Scientist: The target is a DUF6197 family protein from Streptomyces, and the binder is a nanobody facing a patch of its helices and loops.

Target: MPSTHRVLRRMATVINTHGLHRGEQFAAHGPTDALDICAIAYIVAEDRPAPAVFFNDEVASFELIEASDRAMAAIRAISAALDTEPCDTNGGPDYIEHVSNWAATPPIGATEPPTTSEVIGRILRAADSIARDHTLPPHHHAA

Starting nanobody, numbered sequentially: QVQLQESGGGLVQPGGSLRLSCAASGTLVRNSALGWYRQAPGKERELVASIDVRSFKLYAESVEGRFTISRDNVKNTLYLQMNSLKPEDTAMYYCRDFNTDSWGQGTQVTVSS

Co-folded model of the target and the binder:
Amino acid sequence: MPSTHRVLRRMATVINTHGLHRGEQFAAHGPTDALDICAIAYIVAEDRPAPAVFFNDEVASFELIEASDRAMAAIRAISAALDTEPCDTNGGPDYIEHVSNWAATPPIGATEPPTTSEVIGRILRAADSIARDHTLPPHHHAA
Amino acid sequence: QVQLQESGGGLVQPGGSLRLSCAASGTLVRNSALGWYRQAPGKERELVASIDVRSFKLYAESVEGRFTISRDNVKNTLYLQMNSLKPEDTAMYYCRDFNTDSWGQGTQVTVSS
């Protein structure tokens, strides 16, 4: 299983290269090839190109991303690093909405969403936090 | 029935270049999410590059800046341009169509001096 901090670091690289999609769906037609932050989590975690549903079926896209344990681990790690809590949808926390909304919309009292650099910075801090939690403790017997 | 056939592999010196081709039939590359994978002896098959239906390109970190994935919709063919080849790039290279989960037979790339 690829480690969550490695997925988060690769997401930062992809976002730096391609930017973020902040509109409807997880991807859009237009002059950029950018993807939603949670769509990026999925393609990085699953090592595959964006599926067609990301462009035309939001419900199927949610279901596909939720079905990826690796993508959801990264999304939950980002969600945990935010200053807000996820809303409940369908009887549980909606981590995908929490992270996508944070990256795409202005917070209360602001006129602009977080910049791409601010998104990358938050992802890298989440990655660093996860990496520290996975170090081998000196008091455990190794291998 | 989807069929994928790779070609363009061979023996090349470090620093050299190759272009791999993946000829597709039974599907249209313009409508497909496609990728190149490689498998070196004793290692797991790994993604090298992929391209989605909007031409979003994703590369393995080890090949970023050296390899370019592309497609030709007229010839119905996927390409991998490999530049600045290193011995670590030695592997069997496979083409994959994600829409049908189809694989080619592979083409060998060997980089040695």

Colleague: The site includes the target's helical R10, V14, H18, I43, A52 and F55, and loops around A28 to L35 and D47 to P51. All structures and binding effects here are computed, not measured.

Scientist: Is binding preserved with the nanobody swaps I to F at position 51 and R to I at 54? In CDR2, I51 grazes target P49, and R54 rests on target F55.

Colleague: No, predicted binding falls sharply. No reliable pose emerges, so contacts cannot say which swap is responsible.

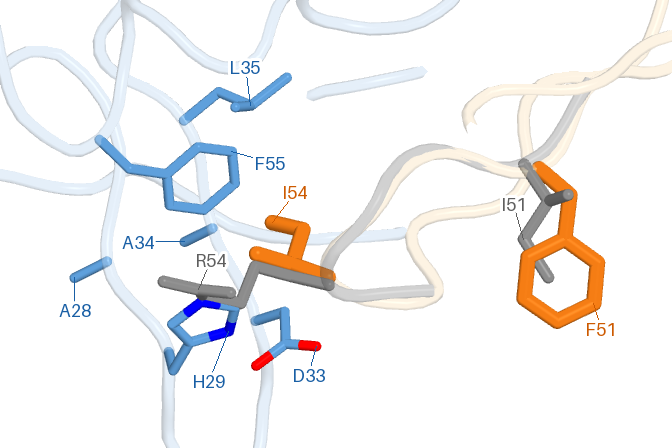
R to I at 54 and I to F at 51, old side chains gray and new orange, with target H29, D33 and F55 in blue. The close-ups each come from a single predicted structure, whose polar contacts are dashed; some don't hold up in repeat predictions, and the text doesn't count them.

Scientist: Should I expect R to N at 54, with N to D at 99, to change binding? R54 touches target F55, while N99 in CDR3 has no steady partner.

Colleague: Yes, for the better by prediction, and both swaps carry forward. N54 keeps target F55 and hydrogen-bonds to the target backbone at A28, G30 and T32. Its short amide probably suits that loop, though D99, still unpartnered, may contribute.

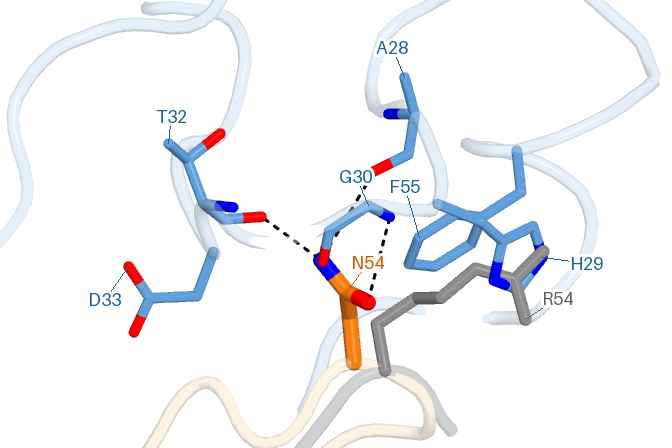
R to N at 54, with target A28, G30, T32 and F55.

Scientist: How does A to V at 33 affect recognition? A33, in CDR1, sits against target P49.

Colleague: Predicted recognition suffers. V33 still meets that proline, so the contacts don't explain it; perhaps branching near the backbone fits awkwardly.

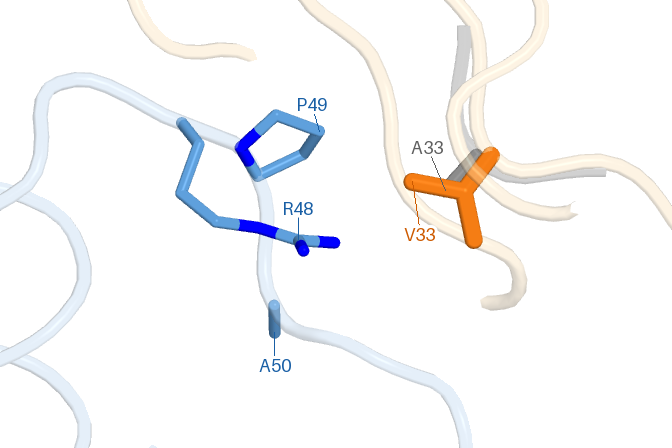
A to V at 33, with target R48, P49 and A50.

Scientist: I only have budget for improvements. Does L to M at 34 with N to K at 54 qualify? L34 in CDR1 brushes target P49, and N54 bonds to the loop around target G30.

Colleague: It doesn't; predicted binding is about flat, so neither is kept. M34 remains peripheral. K54 bonds to the backbone of target H29 and G30 and touches D33 and F55, suggesting another hydrogen-bond donor can serve here.

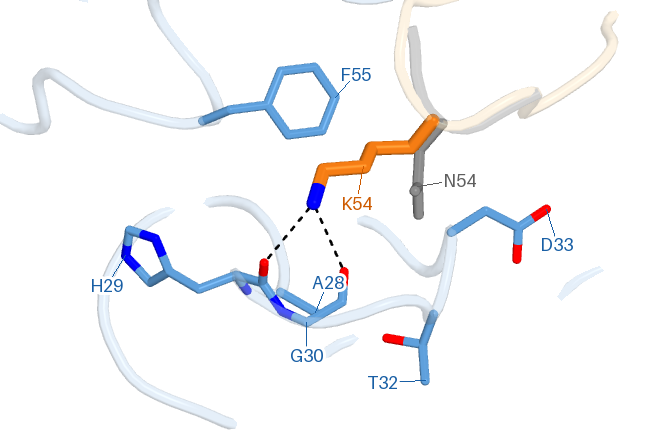
N to K at 54, with target H29, G30, D33 and F55.

Scientist: Is binding preserved with N to L at 54 alone, replacing the amide that meets that loop and target F55?

Colleague: No, it's predicted to drop steeply, with no dependable pose. Leucine is similar in size, but its side chain cannot hydrogen-bond, which likely leaves the loop's backbone unsatisfied.

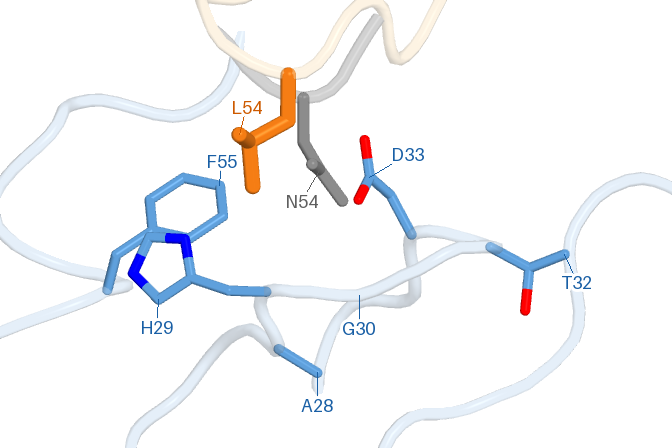
N to L at 54, with target A28, G30 and T32.

Scientist: Would L to V at 34 with S to F at 50 leave binding intact? S50 in CDR2 lies against target P49, which L34 only skims.

Colleague: The prediction changes for the worse. V34 has no steady contact, while F50 reaches target I43, R48 and P49. Binder D52 loses target A50, binder L58 loses target I43, and N54 trades target F55 for H29 and D33. The ring may displace its neighbours.

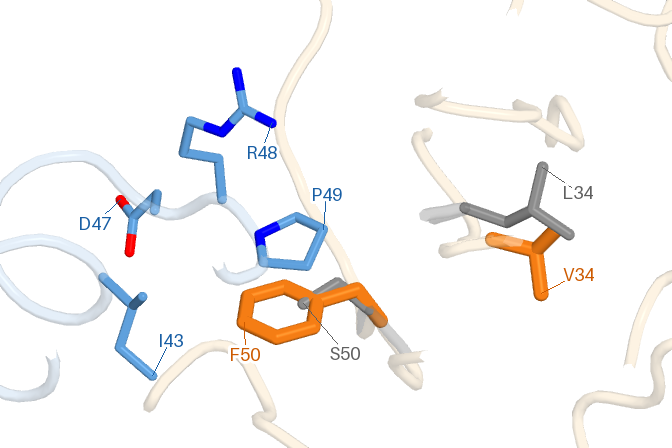
S to F at 50 and L to V at 34, with target I43, R48 and P49.

Scientist: Help me understand F to Q at 56. This CDR2 ring nestles among target V14, H18, D33, L35 and I43.

Colleague: Modelled recognition suffers badly, and no convincing complex forms. A polar amide is probably a poor match for this largely hydrophobic pocket.

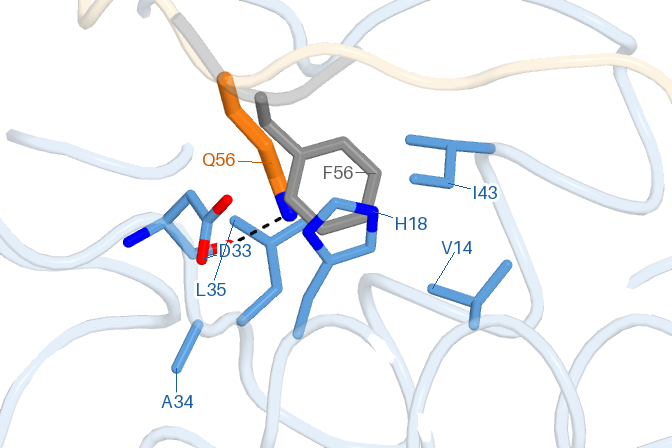
F to Q at 56, with target V14, H18, L35 and I43.

Scientist: Does a variant with N to R at 54, L to Q at 58 and F to L at 98 earn my budget? N54 holds the target loop, L58 in CDR2 touches target I43, and F98 in CDR3 covers target R48 and P49.

Colleague: It doesn't; computed binding plunges and the pose is uncertain. The starting design docks with R54, so lost packing at 58 or 98 plausibly contributes.

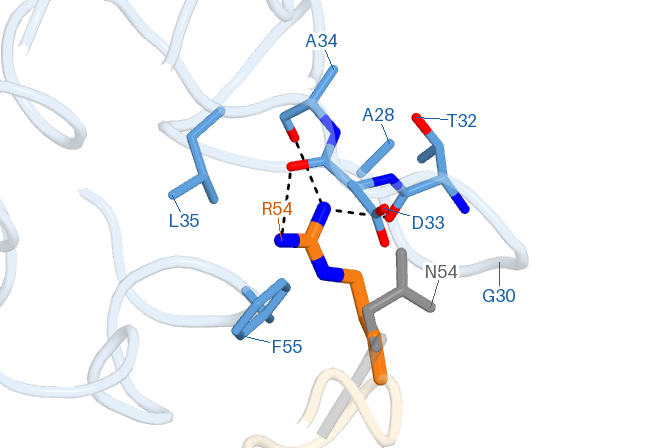
N to R at 54, with target A28, G30, T32 and F55.

Scientist: Is binding preserved with F to L at 56, where the ring contacts target V14, H18, D33, L35 and I43?

Colleague: Preserved and greatly improved in the prediction, making this the best design so far. L56 keeps only target H18, D33 and L35. Binder N54 gains target D33, and framework E61 stops packing against target R10. A smaller hydrophobic side chain may seat more comfortably, even though it touches less.

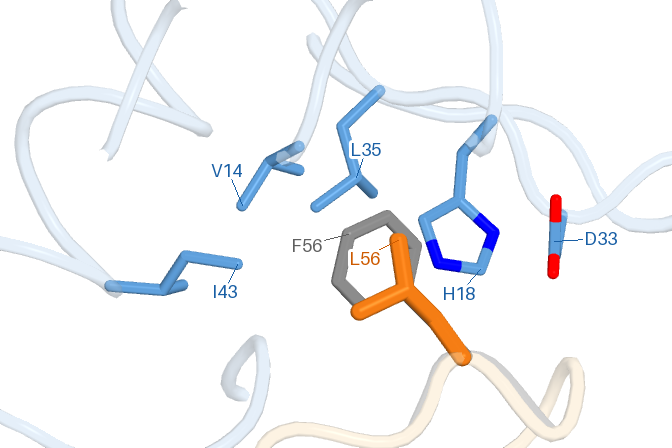
F to L at 56, with target H18, D33 and L35.

Scientist: Should I expect I to F at 51 with N to E at 54 to change binding? I51 hardly reaches target P49; N54 now bonds to target A28 and T32 and touches H29, D33 and F55.

Colleague: Expect a large change for the worse, with no trustworthy pose. Glutamate cannot donate hydrogen bonds as asparagine does, but F51 could also be at fault.

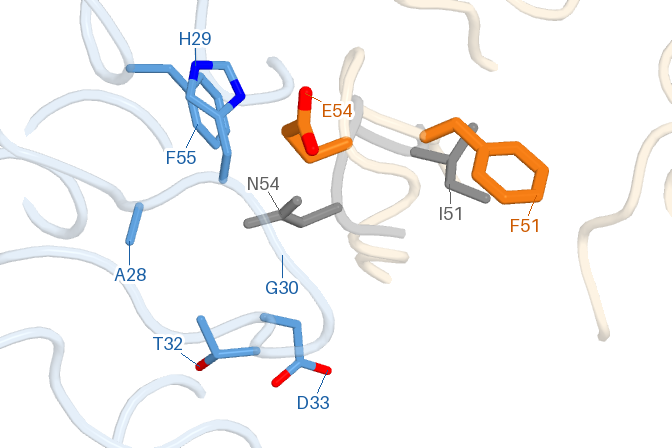
N to E at 54 and I to F at 51, with target A28, T32 and D33.

Scientist: What happens to recognition with L to Y at 56 and F to E at 98? L56 meets target H18, D33 and L35, and F98 meets target R48 and P49.

Colleague: It suffers heavily in the model, which finds no settled pose. Tyrosine may crowd the pocket, or glutamate may forfeit the ring's packing.

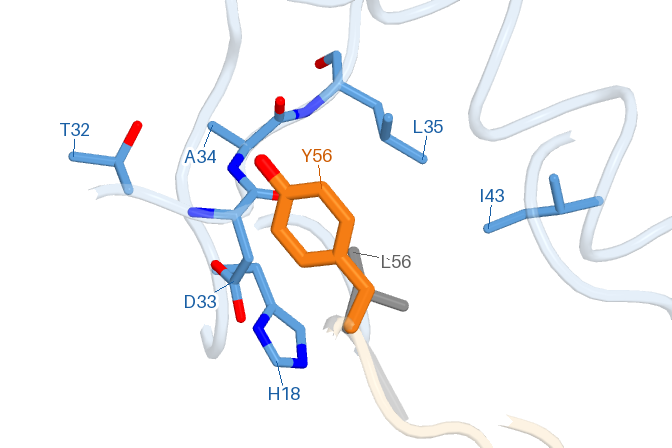
L to Y at 56, overlaid on the earlier design's pose, with target H18, D33 and L35.

Scientist: Does A to L at 33 with S to N at 55 qualify as an improvement? A33 contacts target P49, and S55 in CDR2 grazes target D33.

Colleague: No, predicted binding goes far down, without a credible pose. Given the valine result, I suspect crowding at 33, though N55 isn't cleared.

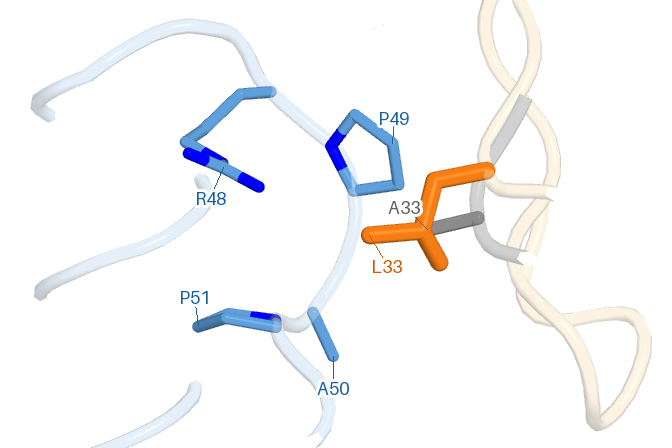
A to L at 33, with target P49, A50 and P51.

Scientist: Is binding preserved with A to P at 33, L to M at 56 and K to D at 57? A33 meets target P49, L56 meets target H18, D33 and L35, and K57 in CDR2 now just brushes H18.

Colleague: Preserved and improved, by prediction, so all three carry forward. P33 keeps target P49, M56 adds target I43, and D57 makes a backbone hydrogen bond with target H18, despite the like charge of target D33 nearby. Binder L58 gains target V14, and binder E64 forms a salt bridge with target R10. Compact proline and flexible methionine may fit well, but no swap earns sole credit.

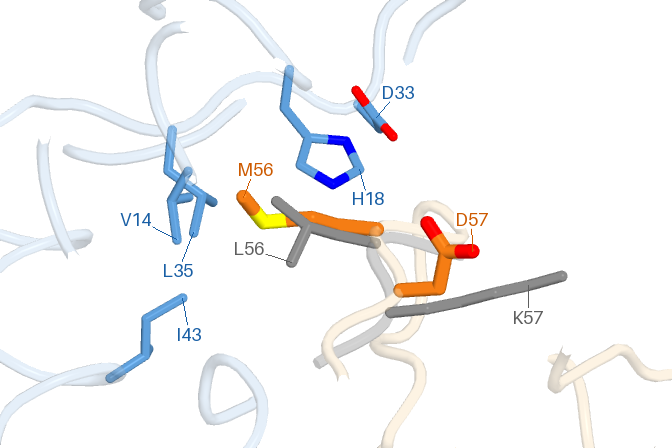
L to M at 56 and K to D at 57, with target H18, D33 and I43.

Scientist: Would V to R at 53 with L to A at 58 leave binding intact? V53 in CDR2 leans on target F55, and L58 on target V14 and I43.

Colleague: Predicted binding becomes much worse. R53 still touches target F55 and M56 gains target V14, but A58 loses contact, and D57 loses its bond to target H18 while leaving D33. Alanine may be too short, though arginine could share the blame.

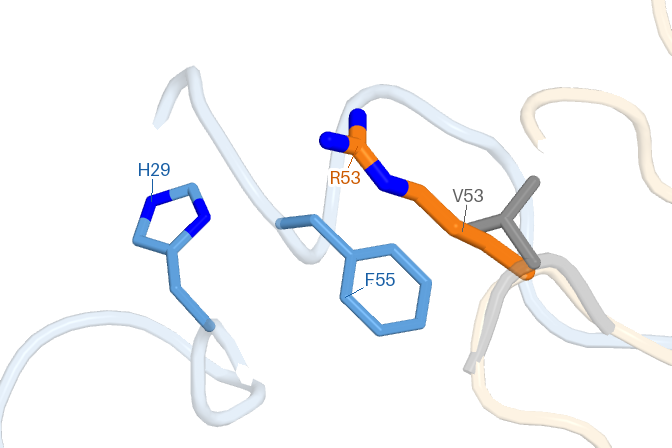
V to R at 53, with target H29 and F55.

Scientist: How does L to W at 58 alone affect recognition, given the leucine's contacts with target V14 and I43?

Colleague: Computed recognition suffers. W58 finds no steady partner, binder L47 loses target D47, and binder Y59 and E64 lose their bonds to target R10. Binder D99 gains a salt bridge to target R48 and a bond to target A52. The bulky ring probably shifts the interface.

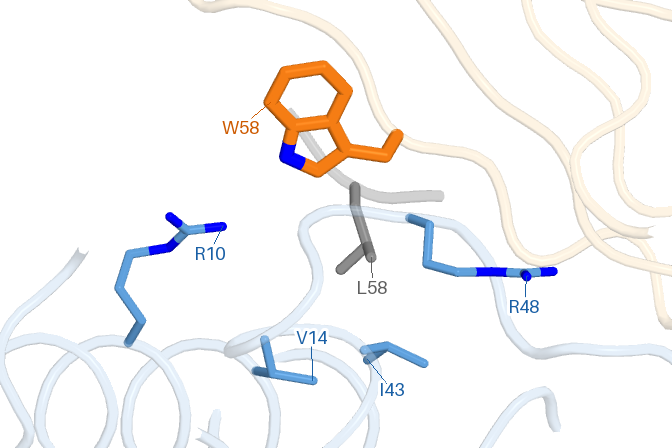
L to W at 58, with target R10, V14 and I43.

Scientist: Does V to I at 53 with D to E at 99 qualify for my budget? V53 touches target F55, and D99 scarcely reaches target A52.

Colleague: It qualifies; predicted binding goes up, and both are kept. I53 contacts target H29, A52 and F55, E99 packs against target A52 and bonds to its backbone, and P33 gains target P51. Extra reach at either position could explain it.

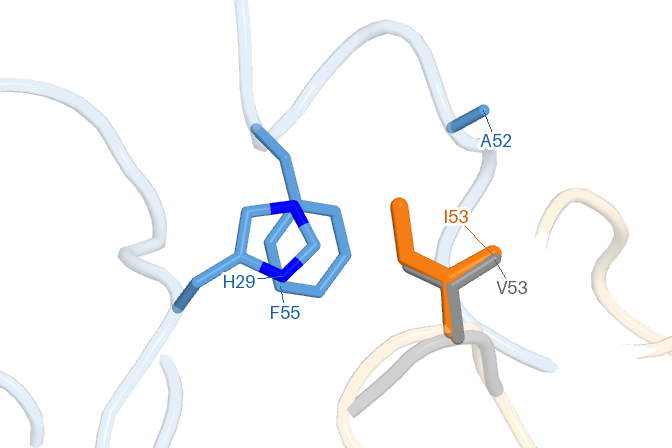
V to I at 53, with target H29, A52 and F55.

Scientist: Which design is best overall?

Colleague: That last variant, with a confident pose and far better predicted binding than the start. It carries P33, I53, N54, M56, D57 and E99.

Final nanobody: QVQLQESGGGLVQPGGSLRLSCAASGTLVRNSPLGWYRQAPGKERELVASIDINSMDLYAESVEGRFTISRDNVKNTLYLQMNSLKPEDTAMYYCRDFETDSWGQGTQVTVSS

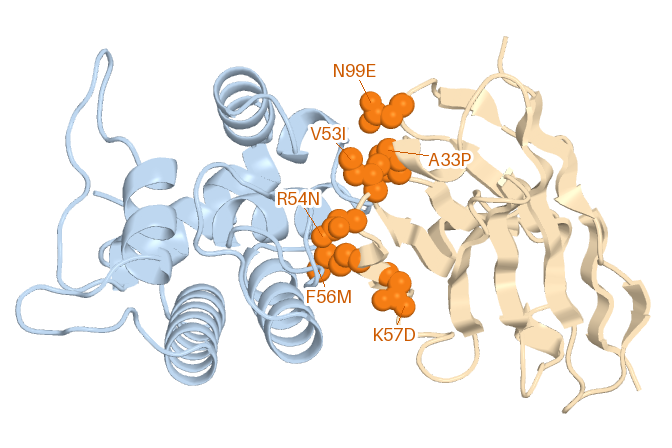
The final complex, target pale blue and binder pale orange, with side chains that differ from the start as orange spheres.

Scientist: What does this target want from a binder?

Colleague: The predictions favor an interface carried by CDR2: a hydrogen-bond donor such as asparagine at 54 for the target's loop backbone, leucine or methionine at 56 beside target H18 and L35, and leucine at 58 against target V14 and I43. Around target P49, they favor compact residues at 33 and 50, with F98 retained. I53 and E99 add reach toward target A52, though their support comes as a pair.

They argue against leucine at 54, glutamine at 56, valine at 33 and tryptophan at 58 and, less certainly, phenylalanine at 50 or 51. Matching size and polarity appears to matter more than touching more of the target.